Mutations in a minibinder against a TACK group aspartic protease

The target was a clan AA aspartic protease from the TACK group: MPVRVKVFIESILSNKRINTLALLNTGFTSEELDVHIPKNLAEKLSLWPPPQNSILEIMDTVGGNILSYVVPRSIRLKVVEDDRESKTLICNAVITLHEEEVLLSDAVIEELEIEILSPKTGYWRFKGEDKIRRSHI

The starting design was a 78-residue minibinder: QKDPHELLQELLQEAADKNTVDKAKALAFLKKLGGEKPEVAAILKRAVERYKGSKKFKGFYESLAFLYEKIEEKIAAQ

Predicted structure:
């Protein structure tokens, strides 16, 4: 079972905001604070069309080479739960045409201090807390 | 319909996959650009510098360089 968490995302460039679900256990192994943003959500954030400082980058994945538009340090992201929020990170927006979900890189998951307890059952928690949380649907 | 950045991504994805670009498709893409030429040129310039000397992505680099050269020619002609 993939682990989905609620995230709040704000564009630094436009101040537009979204609330959506993000996948944690996706194999998105970037060491950068990368967040994949589907094109339709990038449009809502006014990150599409890509701004002039965007970087075309080939990402080497298990499924092959995927060309992306990277908008550096363009979003603020936090995880939002009914009882608390994570800290806010400044992240790179990675925009591709083929992925329909928001994905958090491993570096983002680590920096947010999230522990995935059971990928099969979707249990996770914030590091250092006793409260166990479940994947959202 | 697809916007210029979406078309560029598709063109260059094919170039990365095949390690070469179809020059006719590249020139057709450049004809579709209107006022976006400076924005696309800036993105291509950084990509050219990023992939210059790449052994793994040599054909991709050559595709970027071809597109950048042609878009700069069109900008200079204005």
């Amino acid at each position: 079972m993939p682990v989905r968490v609620k995230v709040f995302i704000e564009s630094i460039l436009s101040n537009k905001r979204i609330n959506t679900l993000a996948l944690l256990n996706t194999g998105f192994t970037s060491e950068e604070l990368d967040v994949h943003i589907p094109k339709n959500l990038a449009e809502k954030l006014s990150l599409w069309p890509p701004p002039q400082n965007s970087i075309l980058e080939i990402m080497d994945t298990v499924g092959g080479n995927i060309l992306s538009y990277v908008v550096p340090r363009s979003i603020r992201l936090k995880v939002v739960e009914d009882d608390r929020e994570s800290k806010t990170l400044i992240c790179n927006a990675v925009i591709t045409l083929h992925e329909e979900e928001v994905l958090l890189s491993d570096a983002v998951i680590e920096e947010l201090e999230i522990e995935i307890l059971s990928p099969k059952t979707g249990y996770w928690r914030f590091k250092g807390e006793d409260k166990i949380r479940r994947s959202h649907i | 319909q697809k916007d210029p950045h979406e078309l560029l991504q598709e063109l260059l994805q094919e170039a990365a996959d095949k390690n070469t670009v179809d020059k006719a498709k590249a020139l057709a893409f450049l004809k579709k650009l209107g006022g976006e030429k400076p924005e696309v040129a800036a993105i291509l310039k950084r990509a050219v510098e990023r992939y210059k000397g790449s052994k793994k992505f040599k054909g991709f680099y050559e595709s970027l360089a071809f597109l950048y050269e042609k878009i700069e020619e069109k900008i200079a002609a204005q």

All structures and binding effects here were predicted by a model, and none was measured in an experiment.

Round 1 made two mutations in the binder, Q9L in helix 1 and E39Q in helix 3, and scored above the starting design. Leucine gave up the glutamine's hydrogen bond to the backbone of target L67, but kept its packing against L67, Y69 and L97 and added W48 and S68. Binder Q39 settled against target Q52. A closer fit on this largely hydrophobic patch may have helped, though either mutation could have been responsible. This variant became the parent sequence.

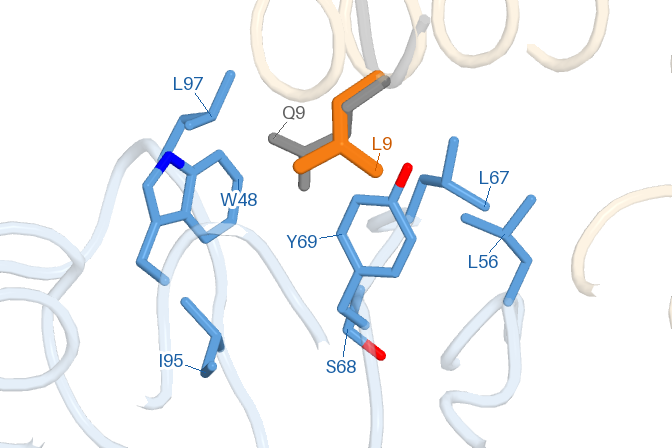
Q9L is shown near target W48, L67, Y69 and L97, with the old side chain gray, the new one orange and target residues blue. In every panel, a dashed line is a polar contact in that particular model; a bond that most other predictions lack is treated as absent in the text.

Round 2 combined L9H, A47Q and Y51F, and predicted affinity fell sharply. Histidine restored the backbone hydrogen bond to target L67 but lost W48 and S68. Binder Q47 bonded to the backbone of target S54 and L56, while F51, lacking a hydroxyl, lost the bond to target I58. The new polar contacts apparently could not cover the losses, and the parent sequence stayed.

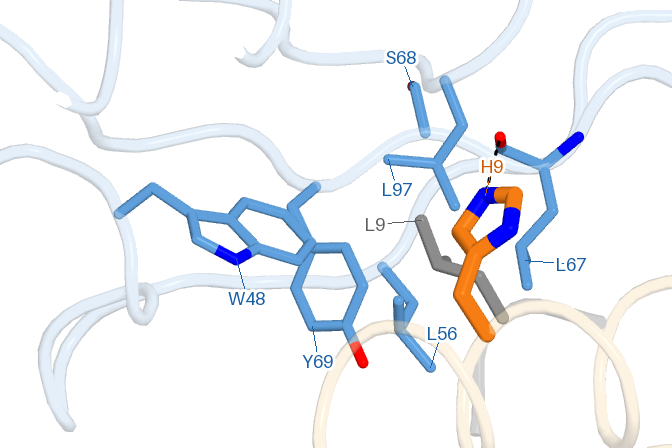
L9H is shown among target W48, L67, S68, Y69 and L97.

In round 3, H5N, L9M and L12Y together scored far below the parent sequence and were dropped. Binder N5 and M9 kept most of their predecessors' neighbors, but M9 left target L67, and Y12 only grazed it where leucine had packed. Poorer coverage of that hydrophobic side chain was a plausible cause.

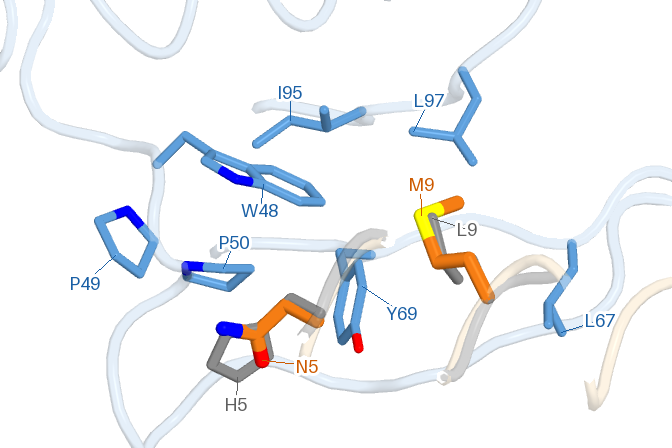
L9M and H5N appear with target W48, P50, L67, Y69 and L97.

Round 4 paired E10L with R46P and scored level with the parent sequence, which was kept. Binder L10 gained packing against target L97. Proline, which cannot donate hydrogen bonds, lost the arginine's bonds to the backbone of target Q52 and S54. Either the effects cancelled or neither mattered much.

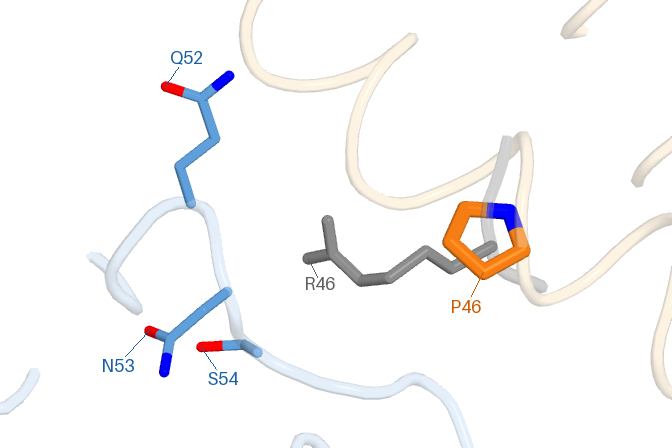
R46P is shown beside target Q52, N53 and S54.

D3S, K37R and Q39S, in round 5, were predicted to be tolerated, with no gain to carry forward. Binder D3 had formed a salt bridge with target K39 and a hydrogen bond with W48, and serine made neither. Binder S39 only brushed target Q52, and position 37 stayed off the interface. The lost contacts seemed dispensable.

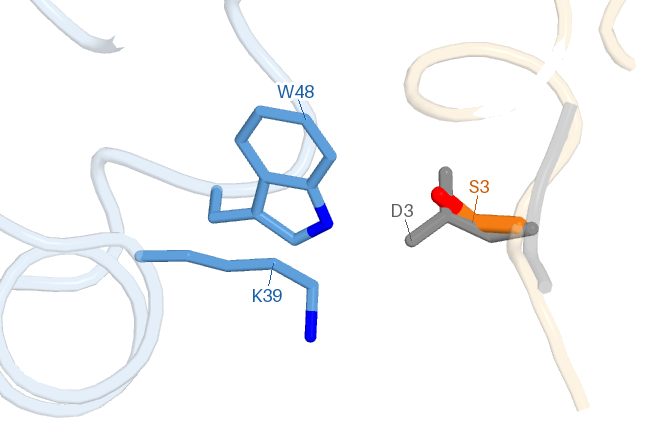
D3S appears next to target K39 and W48.

Round 6 tried L8K and L12I, a pair that was far inferior by the score and was discarded. Binder L8 had lightly touched target L56 and Y69, whereas lysine hydrogen-bonded to Y69. Binder I12 still met target L67, but binder I43 lost target L56. A charge among hydrophobic residues, or a beta-branched side chain in the helix, may have disturbed the fit.

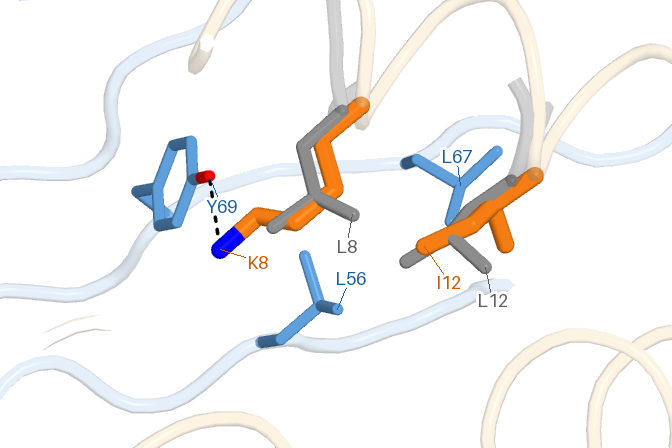
L12I and L8K are shown with target L56, L67 and Y69.

With I43L and F57Q in round 7, predicted affinity held steady, and the parent sequence remained. Binder L43 kept target L56 and Y69 and added I55. Binder Q57 still lay against target I58 and now hydrogen-bonded to N65. Both replacements appeared to do much the same job as the originals.

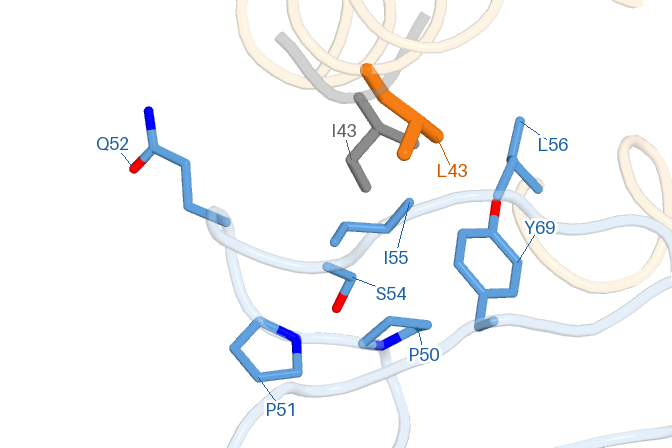
I43L is shown near target I55, L56 and Y69.

Round 8 introduced Q39L and L64A, which were predicted to be advantageous and entered the parent sequence. Binder L39 rested on target Q52, as glutamine had. In helix 4, A64 lost the leucine's faint contact with target L56, and elsewhere binder L12 eased away from target L67. These contacts did not explain the gain.

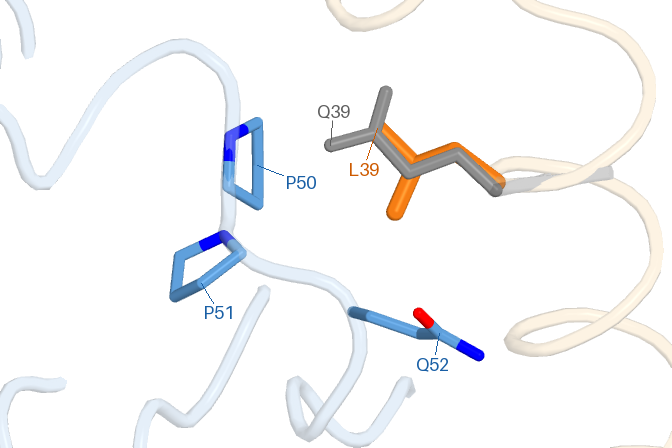
Q39L appears beside target P50, P51 and Q52.

Round 9 brought D3I, L9F and R50K, and the variant scored far below the parent sequence. Binder I3 lost the aspartate's contacts with target K39 and W48, while K50 preserved the salt bridge to target E57. Binder F9 touched more of the target, adding S68 and T96. Since losing the D3 contacts had been tolerated earlier, the rigid ring at position 9 was a reasonable suspect. None of the three was kept.

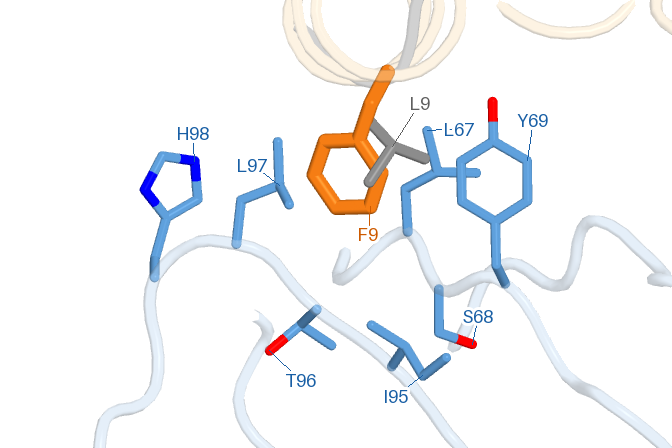
L9F is shown among target L67, S68, Y69, T96 and L97.

In round 10, L9K, E10D and L39E left the score about where it was and were not adopted. Binder K9 lay along target L67 and L97 and hydrogen-bonded to the backbone of L67 and T96, so its flexible hydrocarbon stem may have stood in for leucine. Binder D10 made no lasting contact, and E39 still rested on target Q52.

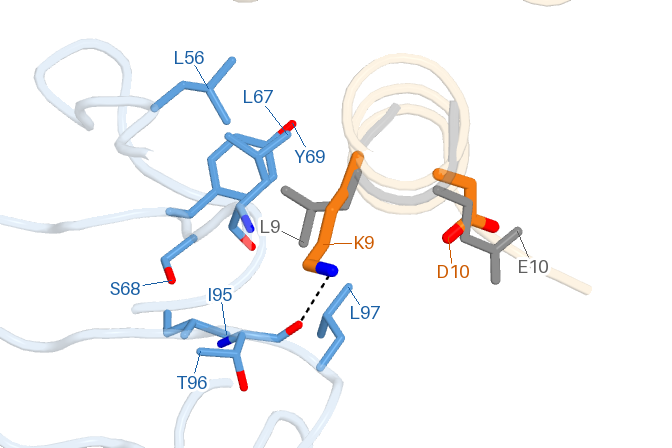
L9K and E10D appear with target L67, T96 and L97.

Round 11 tested E6R, E10R and L12F. Predicted affinity fell, so the parent sequence stayed. Binder E6 had sat against target K39, and arginine put a like charge there. Binder R10 remained marginal, while F12 packed against target L56 and L67 as binder A47 lost L56. Repulsion or crowding could have contributed, but the round did not separate them.

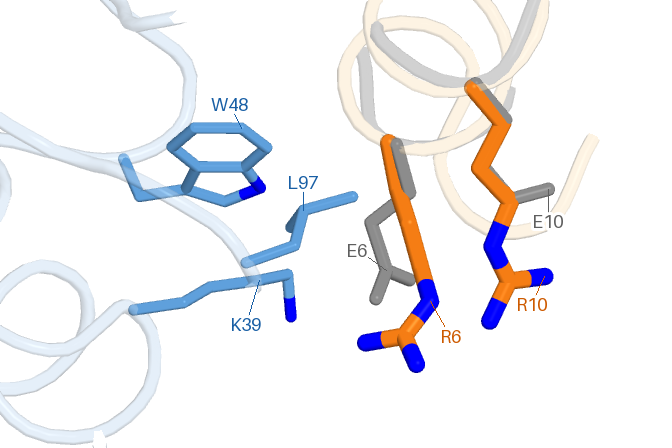
E6R and E10R are shown near target K39, W48 and L97.

R46K and K56R, in round 12, were predicted to be neutral and were left behind. Binder K46 kept the backbone hydrogen bond to target S54 but lost the one to Q52. Binder R56 retained the salt bridge to target D60 and added a hydrogen bond to N65. The two basic side chains looked roughly interchangeable here.

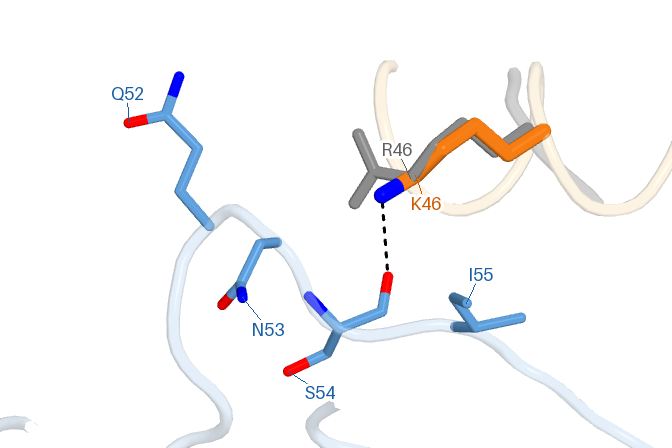
R46K appears alongside target Q52, N53, S54 and I55.

Round 13 combined L8K, L9T and E36K, which were predicted to be damaging and were set aside. Binder K8 and T9 both hydrogen-bonded to target Y69, while binder H5 lost its own bond and packing there. Binder K36 had no stable contact. The new polar groups may have displaced H5 from the tyrosine.

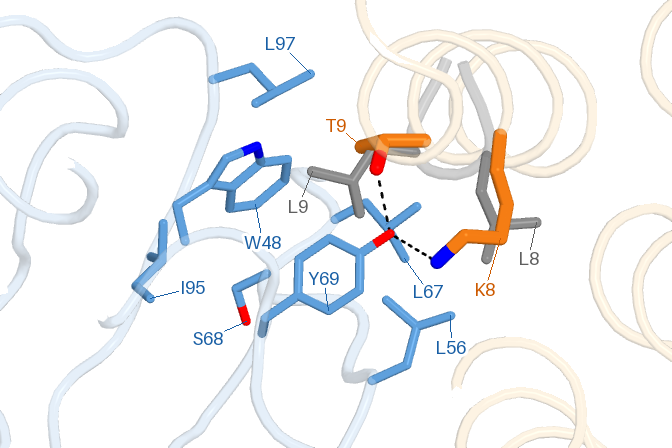
L9T and L8K are shown with target L56, L67, Y69 and L97.

Round 14 tried H5F, A16I and L39V, and predicted affinity rose. Binder F5 kept the histidine's packing against target W48, P50 and Y69, added P49, and bonded to Y69 through its backbone. Where A16 had hardly reached target I58, isoleucine covered both I58 and L67. Binder V39 stayed on target Q52. Fuller hydrophobic contact at both ends of this stretch of helix 1 was a likely reason, though no mutation was tested alone. All three joined the parent sequence.

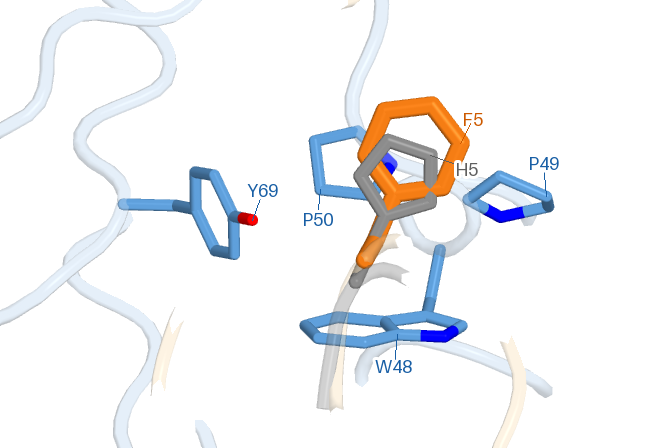
H5F appears against target W48, P49, P50 and Y69.

In round 15, E6K and F60V scored about the same as the parent sequence, which was retained. Binder K6 lost the salt bridge to target K39, but binder D3 formed one instead, perhaps compensating. Binder V60 gave up most of the phenylalanine's contact with target L56, I58 and L67. The contacts left it unclear why that cost so little.

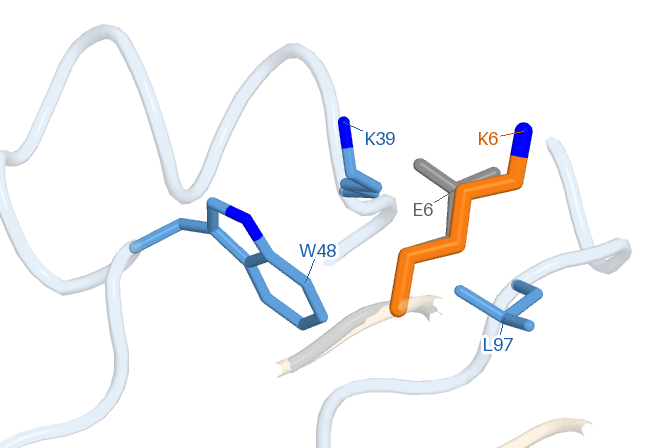
E6K is shown beside target K39, W48 and L97.

Round 16 paired D3Y with Q13W and was far inferior by the score, so neither was kept. Binder D3 had hydrogen-bonded to target W48, and Q13 to the backbone of target N65 and L67. The model could not place this variant reliably, leaving its contacts unknown. Replacing a small amide at the target's strand with a bulky ring was one possible cause.

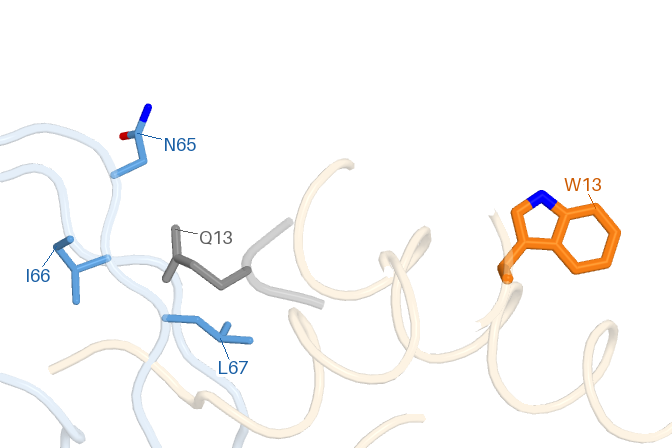
Q13W is shown near target N65, I66 and L67, with the variant laid onto the pose of the parent sequence.

Round 17 made L9N, L44Y and Y51F, and predicted affinity fell steeply. Binder N9 hydrogen-bonded to target Y69 but lost L67 and S68, and binder F5 came away from Y69. Binder Y44 gained packing against target L56, while F51 again lost the backbone bond to target I58. Both Y51F variants also changed position 9, so the hydroxyl's importance remained uncertain. The parent sequence stood.

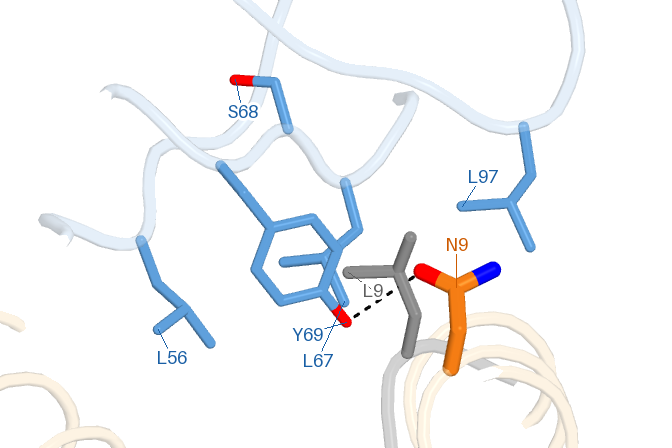
L9N appears among target L56, L67, S68, Y69 and L97.

The best design overall came from round 14. It carried H5F, Q9L, A16I, E39V and L64A, had a confidently modelled interface, and scored far above the start: QKDPFELLLELLQEAIDKNTVDKAKALAFLKKLGGEKPVVAAILKRAVERYKGSKKFKGFYESAAFLYEKIEEKIAAQ

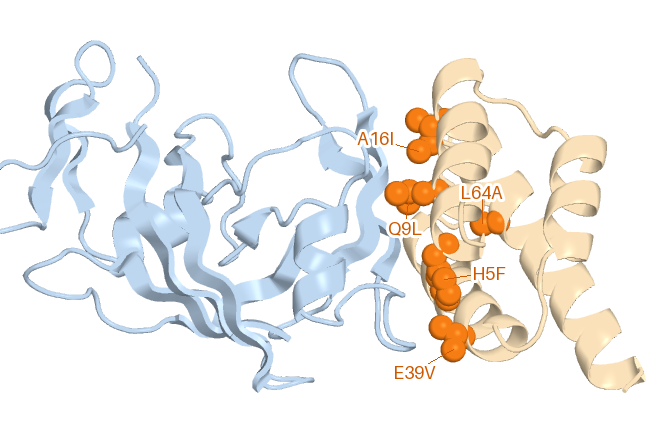
The whole final complex is shown with the target pale blue, the binder pale orange and side chains that differ from the start as orange spheres.

So what did this target want? The predictions favored a hydrophobic face on binder helix 1: phenylalanine at 5 against target W48, P49, P50 and Y69, leucine at 9 against L67, Y69 and L97, leucines at 8 and 12, and isoleucine at 16 against I58 and L67. Binder I43, A47, F57 and F60 extended that face over target L56 and I58, with some room for substitution. Around it, the best design kept binder Q13 and Y51 hydrogen-bonded to the target's backbone and R50 paired with target E57. Binder positions 39, 46 and 56 were more forgiving.

With the caution that mutations always came in groups, the predictions disfavored variants with lysine at binder position 8, aromatic or beta-branched residues at 12, tryptophan at 13 or phenylalanine at 51. At position 9, only the variant with lysine matched leucine, and those with rings, methionine or short polar side chains all scored lower. Above all, the predictions favored keeping the packing around target L67 and Y69 over trading it for new hydrogen bonds.